The target is thiamine phosphate synthase from Akkermansia muciniphila, an enzyme of vitamin B1 synthesis. The binding site spans several strands, their surrounding loops and a short helical stretch.

Target sequence: MNIGADGVHLGQDDGDLASVRGLLGKDAVIGRSTHSPEQALGACGEQADYIGFGPLFPTGTKPGRQAIGLEDIASVQQQLPENFPVFCIGGINGNTLPSVLEAGANRVVIVSWLLTHPDITGTVRTLRKELGEA

Starting nanobody: QVQLQESGGGLVQAGGSLRLSCAASGRTFGIAAMGWFRQAPGTEREFVAAIELFEDSLYYADSVKGRFTISIDKAKNTVYLQMNSLKPEDTAVYYCAALQITLGGSLTDYWGQGTQVTVSS

Predicted structure:
């Protein structure tokens, strides 16, 4: 049975993680978007393999989800198992990155900066790994 | 492991429109973002637009805001770039890019081969 490499990413409205796990099997990689400490801890308790945590700042040119800010990053990471992948996401760029790192983020997704400055992409990824994998 | 195939480029007069497509195939779980860069001869590759896929957040370069619209068909794993009010300075090879979260919490990027857009004056 060759389904162990498959995976899916779930938003809060995409159904029960345990039900999806039942369909895909124990080896599937399942992630979930989370927007509060309660959702983050809940997703880990549902055995998500990773979570997104955000959006930290307002993003995009059309209306989106309310930004959640920086105040909960450290406490969420501390309450979750060591090395549980928490990807801070949403509005992170060269201007906002220092404040996200100061707030204690171990892993960040930098969509616009990463895609805007490809010759510095390796440097940003290295900094995240050094901060997020301790 | 992710393959990106762009299409929809071509020759168009200034003021015209084009729609680019980028289909993702292969092991596509965990894609956190997809978007577009462009490169004209003798210049650095530059960001055009992207969508972050967990919350569908949209990002645009200032030079294209109000003229270009990025969208996605998640059922087809296909991202689109609707380009309106095209100018000669939009002439470039347009590249699709994707950012994937892999098992173990790493990030990996993937790039398409590019599609030519030429805007005549």
């Amino acid at each position: 049975m060759n389904i162990g490499a498959d995976g899916v990413h779930l938003g809060q409205d995409d159904g029960d993680l345990a039900s999806v796990r039942g369909l895909l099997g124990k080896d599937a990689v399942i992630g979930r978007s989370t927007h509060s400490p309660e959702q983050a801890l809940g997703a880990c308790g549902e055995q998500a393999d990773y979570i997104g945590f955000g959006p930290l700042f307002p993003t995009g040119t059309k209306p989106g989800r309310q930004a959640i800010g920086l105040e909960d990053i450290a406490s969420v990471q501390q309450q979750l198992p060591e090395n549980f992948p928490v990807f801070c996401i949403g509005g992170i760029n060269g201007n906002t990155l220092p404040s996200v790192l100061e707030a204690g983020a171990n892993r960040v997704v930098i969509v616009s900066w990463l895609l805007t400055h490809p010759d510095i992409t390796g440097t940003v990824r290295t900094l995240r790994k050094e901060l997020g994998e301790a | 492991q992710v393959q990106l195939q762009e299409s929809g480029g071509g020759l168009v007069q200034a003021g015209g429109s084009l729609r680019l497509s980028c289909a993702a195939s292969g092991r596509t779980f965990g894609i956190a973002a997809m978007g577009w860069f462009r490169q004209a001869p003798g210049t650095e590759r530059e960001f055009v637009a992207a969508i972050e896929l967990f919350e569908d957040s949209l990002y645009y370069a200032d030079s294209v805001k109000g003229r270009f619209t990025i969208s996605i068909d998640k059922a087809k794993n296909t991202v689109y770039l609707q380009m309106n009010s095209l100018k000669p300075e939009d002439t470039a090879v347009y590249y699709c890019a994707a950012l994937q979260i892999t098992l173990g919490g790493s990030l990996t990027d993937y790039w398409g081969q590019g599609t030519q857009v030429t805007v005549s004056s």

Numbering runs sequentially along each chain, rather than following an antibody scheme. All structures and outcomes here are computed, and no affinity has been measured. Each mutant carries substitutions in the nanobody and is compared with the incumbent, the best design so far, which stays unless a mutant improves on it.

## Position 58

What does L58T do in CDR2? The prediction is essentially unchanged. Leu58 only grazes target residues 59–61, whereas Thr58 forms a backbone hydrogen bond with target Thr61. The pose shifts and binder Asp109 loses its salt bridge to target Arg125, perhaps cancelling any benefit.

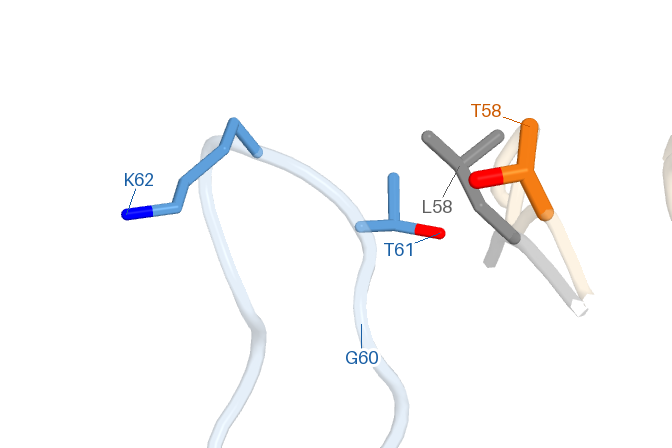
L58T beside target Gly60, Thr61 and Lys62, with the old side chain gray, the new one orange and the target blue. Each close-up shows one of several predicted models, with close polar atoms joined by dashes; only those that persist from model to model count as bonds in the text.

## Position 56

How does D56V fare in CDR2? It comes out about level. Asp56 merely brushes target Lys62, and valine finds no steady partner. Binder Phe54 gains a backbone hydrogen bond to target Ser33, while the salt bridge to target Arg125 goes.

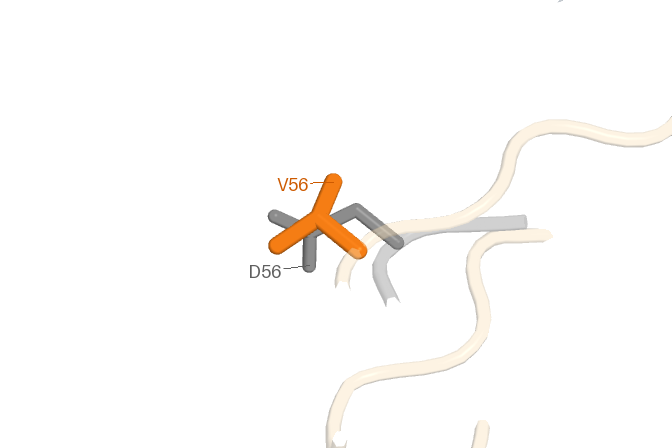
D56V, with no target residue near enough to draw.

## Position 105

What follows from G105Y in CDR3? A predicted gain makes this mutant the incumbent. Glycine offers almost no contact, but tyrosine lies against target Val29, Tyr50, Pro85 and Phe87 and makes a backbone hydrogen bond with target Arg107. Its ring probably covers a largely nonpolar patch that glycine leaves open.

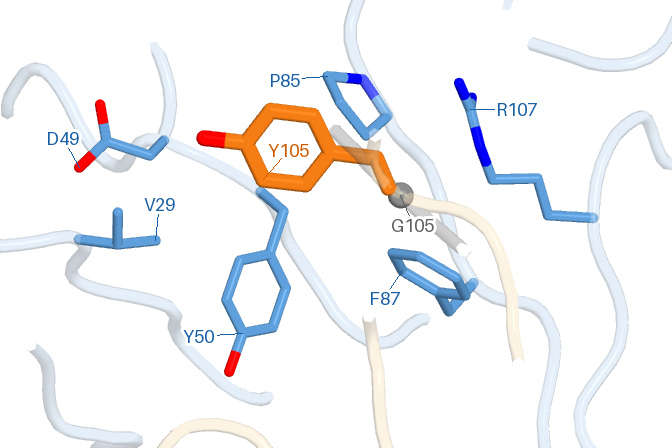
G105Y among target Val29, Tyr50, Pro85, Phe87 and Arg107.

## Positions 32 and 59

What happens when A32Y in CDR1 joins Y59N in CDR2? The predicted loss is large. Tyr32 reaches target Val109 and the backbone of target Ile110, but Asn59 trades the tyrosine's contacts with target Thr59 and Val111 for Leu114. The pose moves, and binder Glu55 lets go of target His35. Either substitution could be responsible.

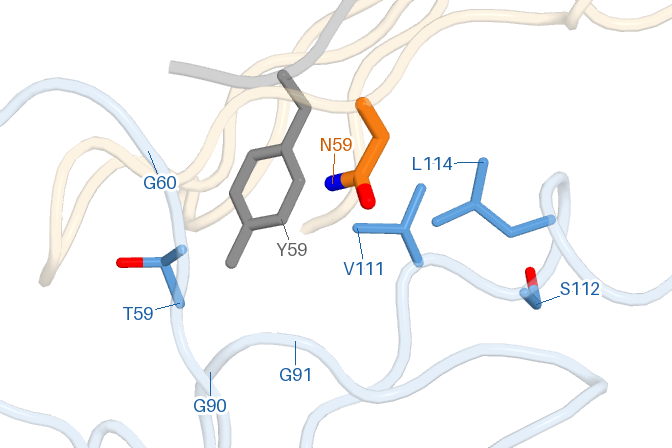
Y59N near target Thr59, Val111 and Leu114.

## Positions 52 and 57

How does CDR2 respond to E52W with S57K? With a large predicted loss. In the incumbent, Glu52 rests against target Ile89 and Val111, and Ser57 hydrogen-bonds to target Thr59. The mutant cannot be placed reliably, so crowding by the larger side chains is only a guess.

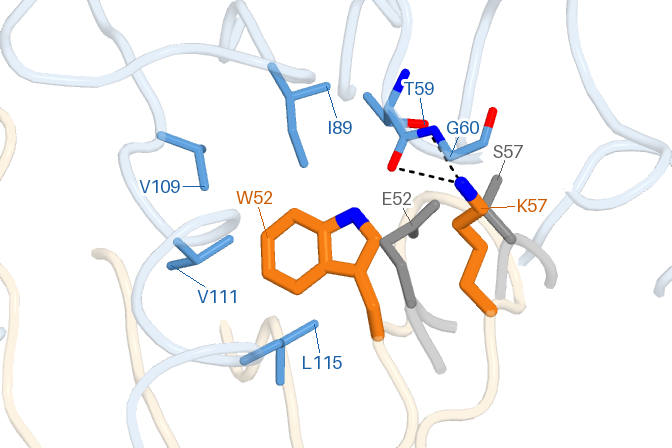
E52W and S57K with target Thr59, Ile89 and Val111.

## Positions 27, 28 and 105

What comes of R27Y and T28F in CDR1, plus Y105R? Together they give a predicted loss. Tyr27 keeps arginine's contact with target Asp6, and Phe28 newly meets target Gly4. In a shifted pose, Arg105 gives up target Val29, Tyr50 and Phe87 and brings positive charge close to target Arg107. Lost packing and repulsion are plausible causes.

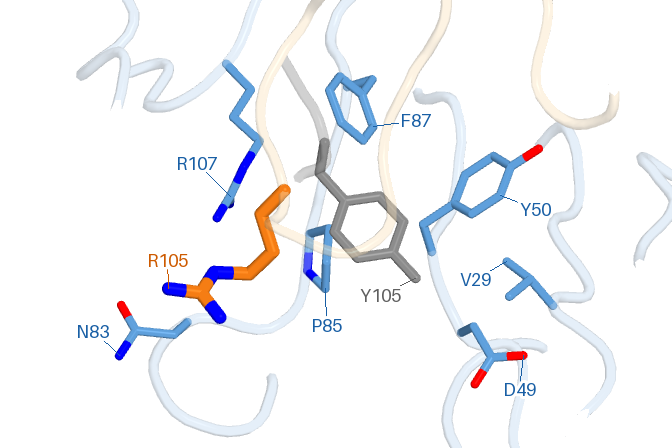
Y105R near target Tyr50, Pro85, Phe87 and Arg107.

## Positions 30 and 57

Where do G30L in CDR1 and S57D lead? To a predicted gain, and both are carried forward. Gly30 has no steady contact, while leucine nestles against target Gly7, Val8, Val29 and Tyr50. Asp57 drops serine's hydrogen bond to target Thr59, but binder Glu55 and Leu58 gain backbone hydrogen bonds to target Lys62 and Thr61, respectively. Either region may contribute.

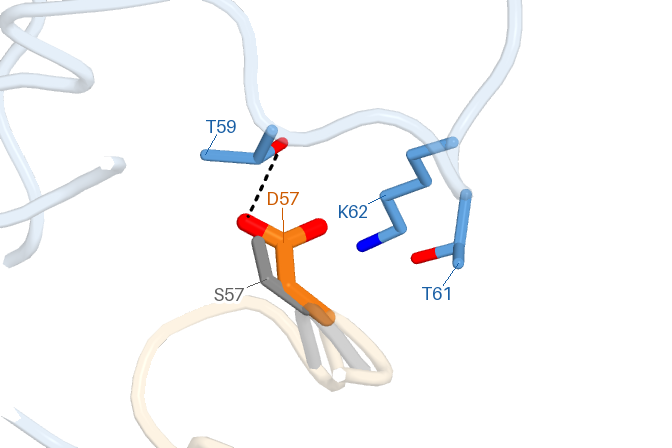
S57D beside target Thr59, Thr61 and Lys62.

## Positions 59 and 106

What is the effect of Y59D with S106P in CDR3? The model returns a loss. Aspartate abandons tyrosine's contact with target Val111, and neither residue at 106 engages the target. The pose shifts, and the backbone hydrogen bonds to target Thr61 and Lys62 disappear. Proline could also disturb its loop.

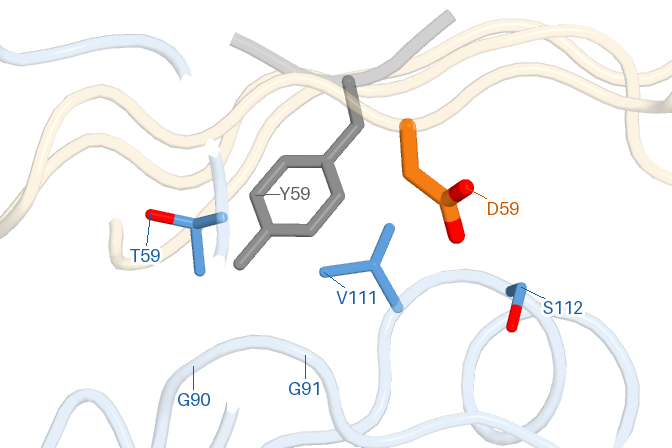
Y59D near target Thr59, Val111 and Ser112.

## Positions 52 and 107

How does E52Q combine with L107Y in CDR3? A large loss is predicted. Gln52 retains glutamate's contacts, but Tyr107 exchanges leucine's packing against target Phe87 and Val109 for a hydrogen bond to the backbone of target Val108. As the pose moves, binder Leu30 leaves target Gly7, Val8 and Val29. Tyrosine may be too large or polar here.

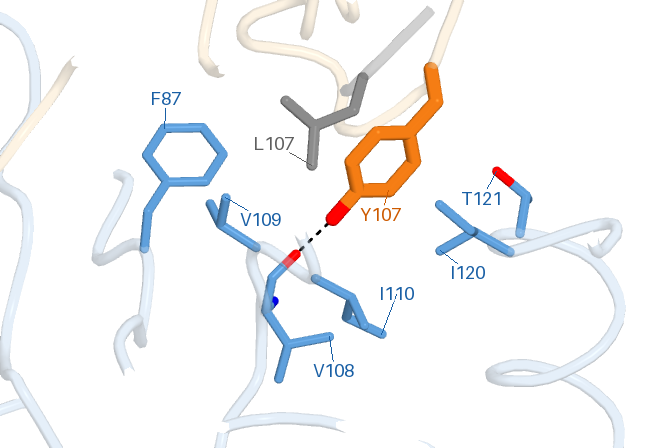
L107Y with target Phe87, Val108 and Val109.

## Positions 52, 105 and 106

What about E52V, Y105W and S106E? This mutant shows a predicted loss. Trp105 preserves tyrosine's contacts, and Glu106, like serine, has no steady partner. Val52 keeps target Ile89 but loses Val111, and binder Glu55 loses its hydrogen bond to target His35. This points tentatively toward CDR2.

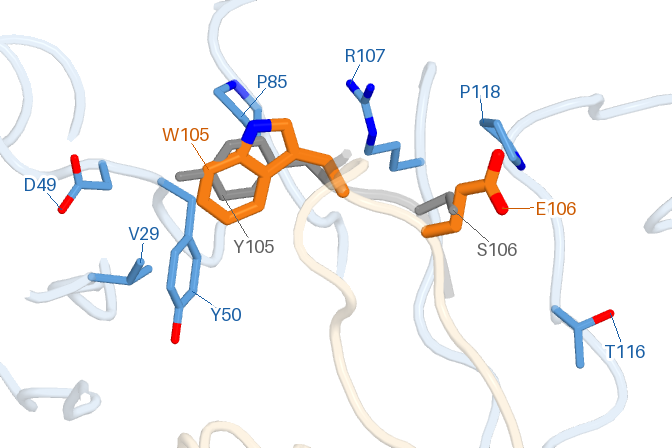
Y105W and S106E, with target Val29, Tyr50, Pro85 and Arg107.

## Positions 54 and 109

What results from F54I in CDR2 and D109N in CDR3? The pair yields a predicted loss. Ile54 keeps target His9 and Ile89 and adds a backbone hydrogen bond to Ser33, but misses target Tyr50 and Gly52, which phenylalanine reaches. Asn109 improves on aspartate's faint contact by bonding to the target backbone at Leu115 and His117. These bonds apparently cannot offset the reduced packing and binder Glu55's lost bonds to target Ser33 and His35.

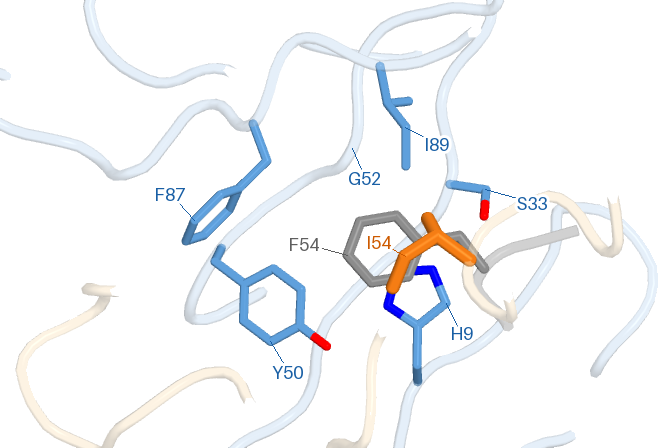
F54I among target His9, Ser33, Tyr50, Gly52 and Ile89.

## Position 30

What does L30V do on its own? It produces a predicted loss. Valine still touches target Gly7, Val8 and Tyr50 but no longer Val29. With no other contact changing, leucine's extra reach seems to matter.

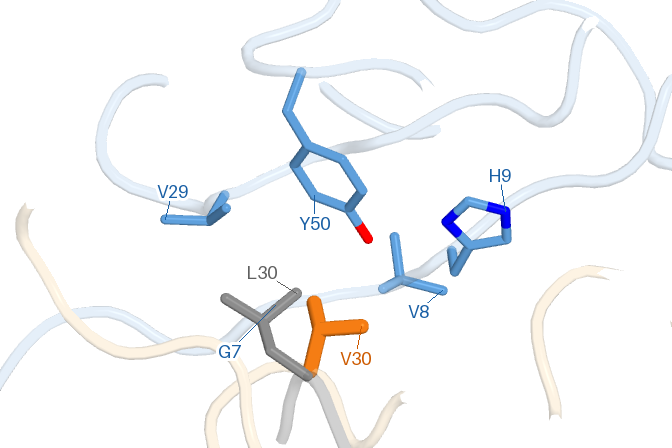
L30V beside target Gly7, Val8, Val29 and Tyr50.

## Positions 50, 58 and 105

How do A50V and L58I in CDR2 fare with Y105G? They bring a large predicted loss. Val50 meets target Val111 more fully than alanine does, and Ile58 keeps the backbone bond to target Thr61. Gly105 surrenders the ring's broad contact, and the altered pose draws binder Leu30 off most of its patch. The reversion is the likeliest cause, given tyrosine's earlier effect alone.

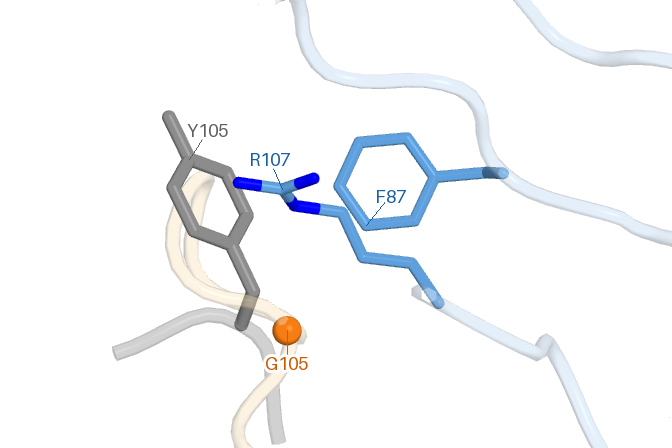
Y105G near target Phe87 and Arg107, with the old binder laid onto the new pose.

## Positions 59, 107 and 109

What follows Y59D, L107R and D109E? The outcome is a large predicted loss. Asp59 loses target Val111, and Glu109, like aspartate, makes only slight contact. Arg107 leaves target Phe87 and Val109 for a bond to the Val108 backbone, while the pose shifts and binder Leu30 sheds contacts. As with tyrosine at 107, a polar bond seems a poor replacement for nonpolar packing.

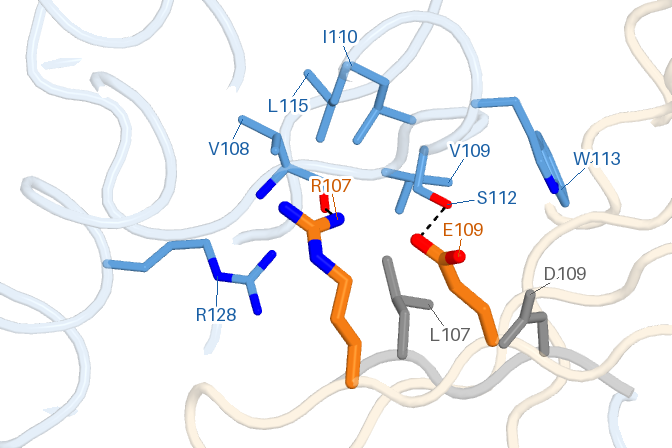
L107R and D109E with target Val108, Val109 and Ser112.

## Position 103

How does L103W perform in CDR3? It registers a predicted loss. Leucine only skims target Val29, and tryptophan finds no steady contact. Binder Tyr105 also loses target Val29, suggesting that the added bulk unsettles the loop.

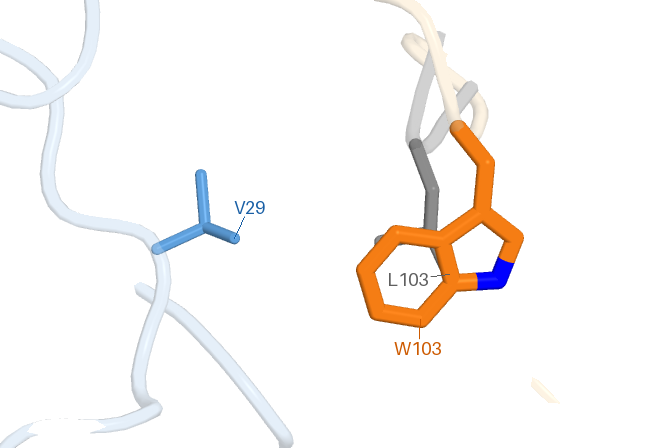
L103W near target Val29.

## Positions 56, 57 and 105

What do D56S, D57P and Y105E do together? The predicted loss is large. The original aspartates touch the target only lightly, whereas Tyr105 covers a broad patch that includes target Asp49. Glutamate could be repelled there, and proline could distort CDR2, but the model finds no dependable pose to show either.

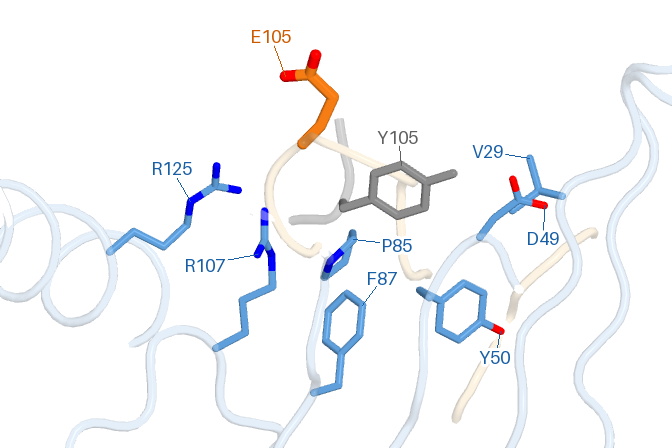
Y105E near target Asp49, Tyr50 and Phe87, with the mutant laid onto the earlier pose.

## Positions 32, 54 and 106

What comes of A32V, F54W and S106R? They give a predicted gain and a new incumbent. Trp54 keeps phenylalanine's contacts with target His9, Tyr50, Gly52 and Ile89, adds Phe87, and hydrogen-bonds to His9. Val32 now brushes target Ile89 and Val109, while position 106 still lacks a steady partner. Hydrogen bonds to target His35 and Thr61 are lost. The larger ring plausibly drives the gain, though no mutant isolates it.

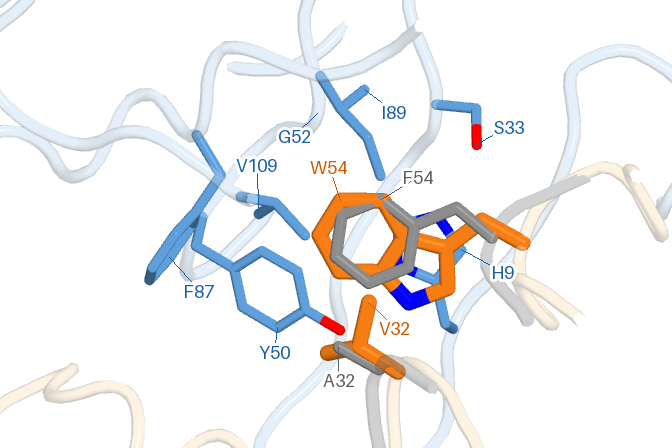
F54W and A32V among target His9, Tyr50, Phe87, Ile89 and Val109.

## What the target wants

The best design carries G30L, A32V, F54W, S57D, G105Y and S106R. It has a confidently modelled interface and shows a large predicted gain over the start.

Final nanobody: QVQLQESGGGLVQAGGSLRLSCAASGRTFLIVAMGWFRQAPGTEREFVAAIELWEDDLYYADSVKGRFTISIDKAKNTVYLQMNSLKPEDTAVYYCAALQITLGYRLTDYWGQGTQVTVSS

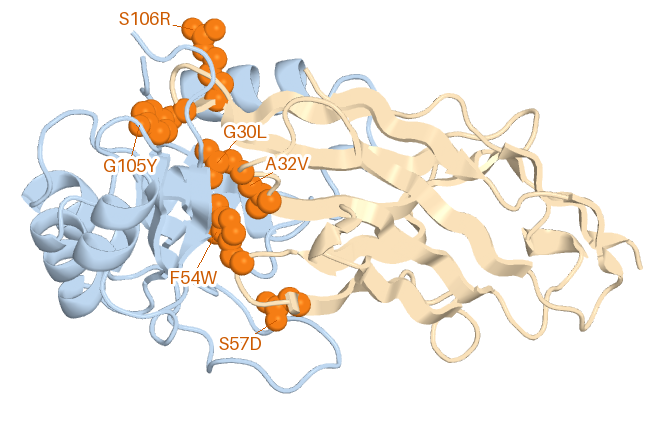
The final complex, with the target pale blue, the binder pale orange and side chains that differ from the start as orange spheres.

The predictions favor nonpolar coverage around target Val29, Tyr50, Phe87 and Ile89. The clearest evidence supports tyrosine at binder position 105, spread over target Tyr50, Pro85 and Phe87, and leucine at 30, long enough to reach target Val29. Combined substitutions also support a large aromatic at 54, where tryptophan can bond to target His9, and leucine at 107 against target Phe87 and Val109. Binder Glu52 and Tyr59 appear worth keeping, although neither is changed alone.

The predictions disfavor glycine or charge at binder position 105, shorter side chains at 30, tryptophan at 103, and large polar residues at 107. Extra hydrogen bonds do not appear to compensate for lost nonpolar packing.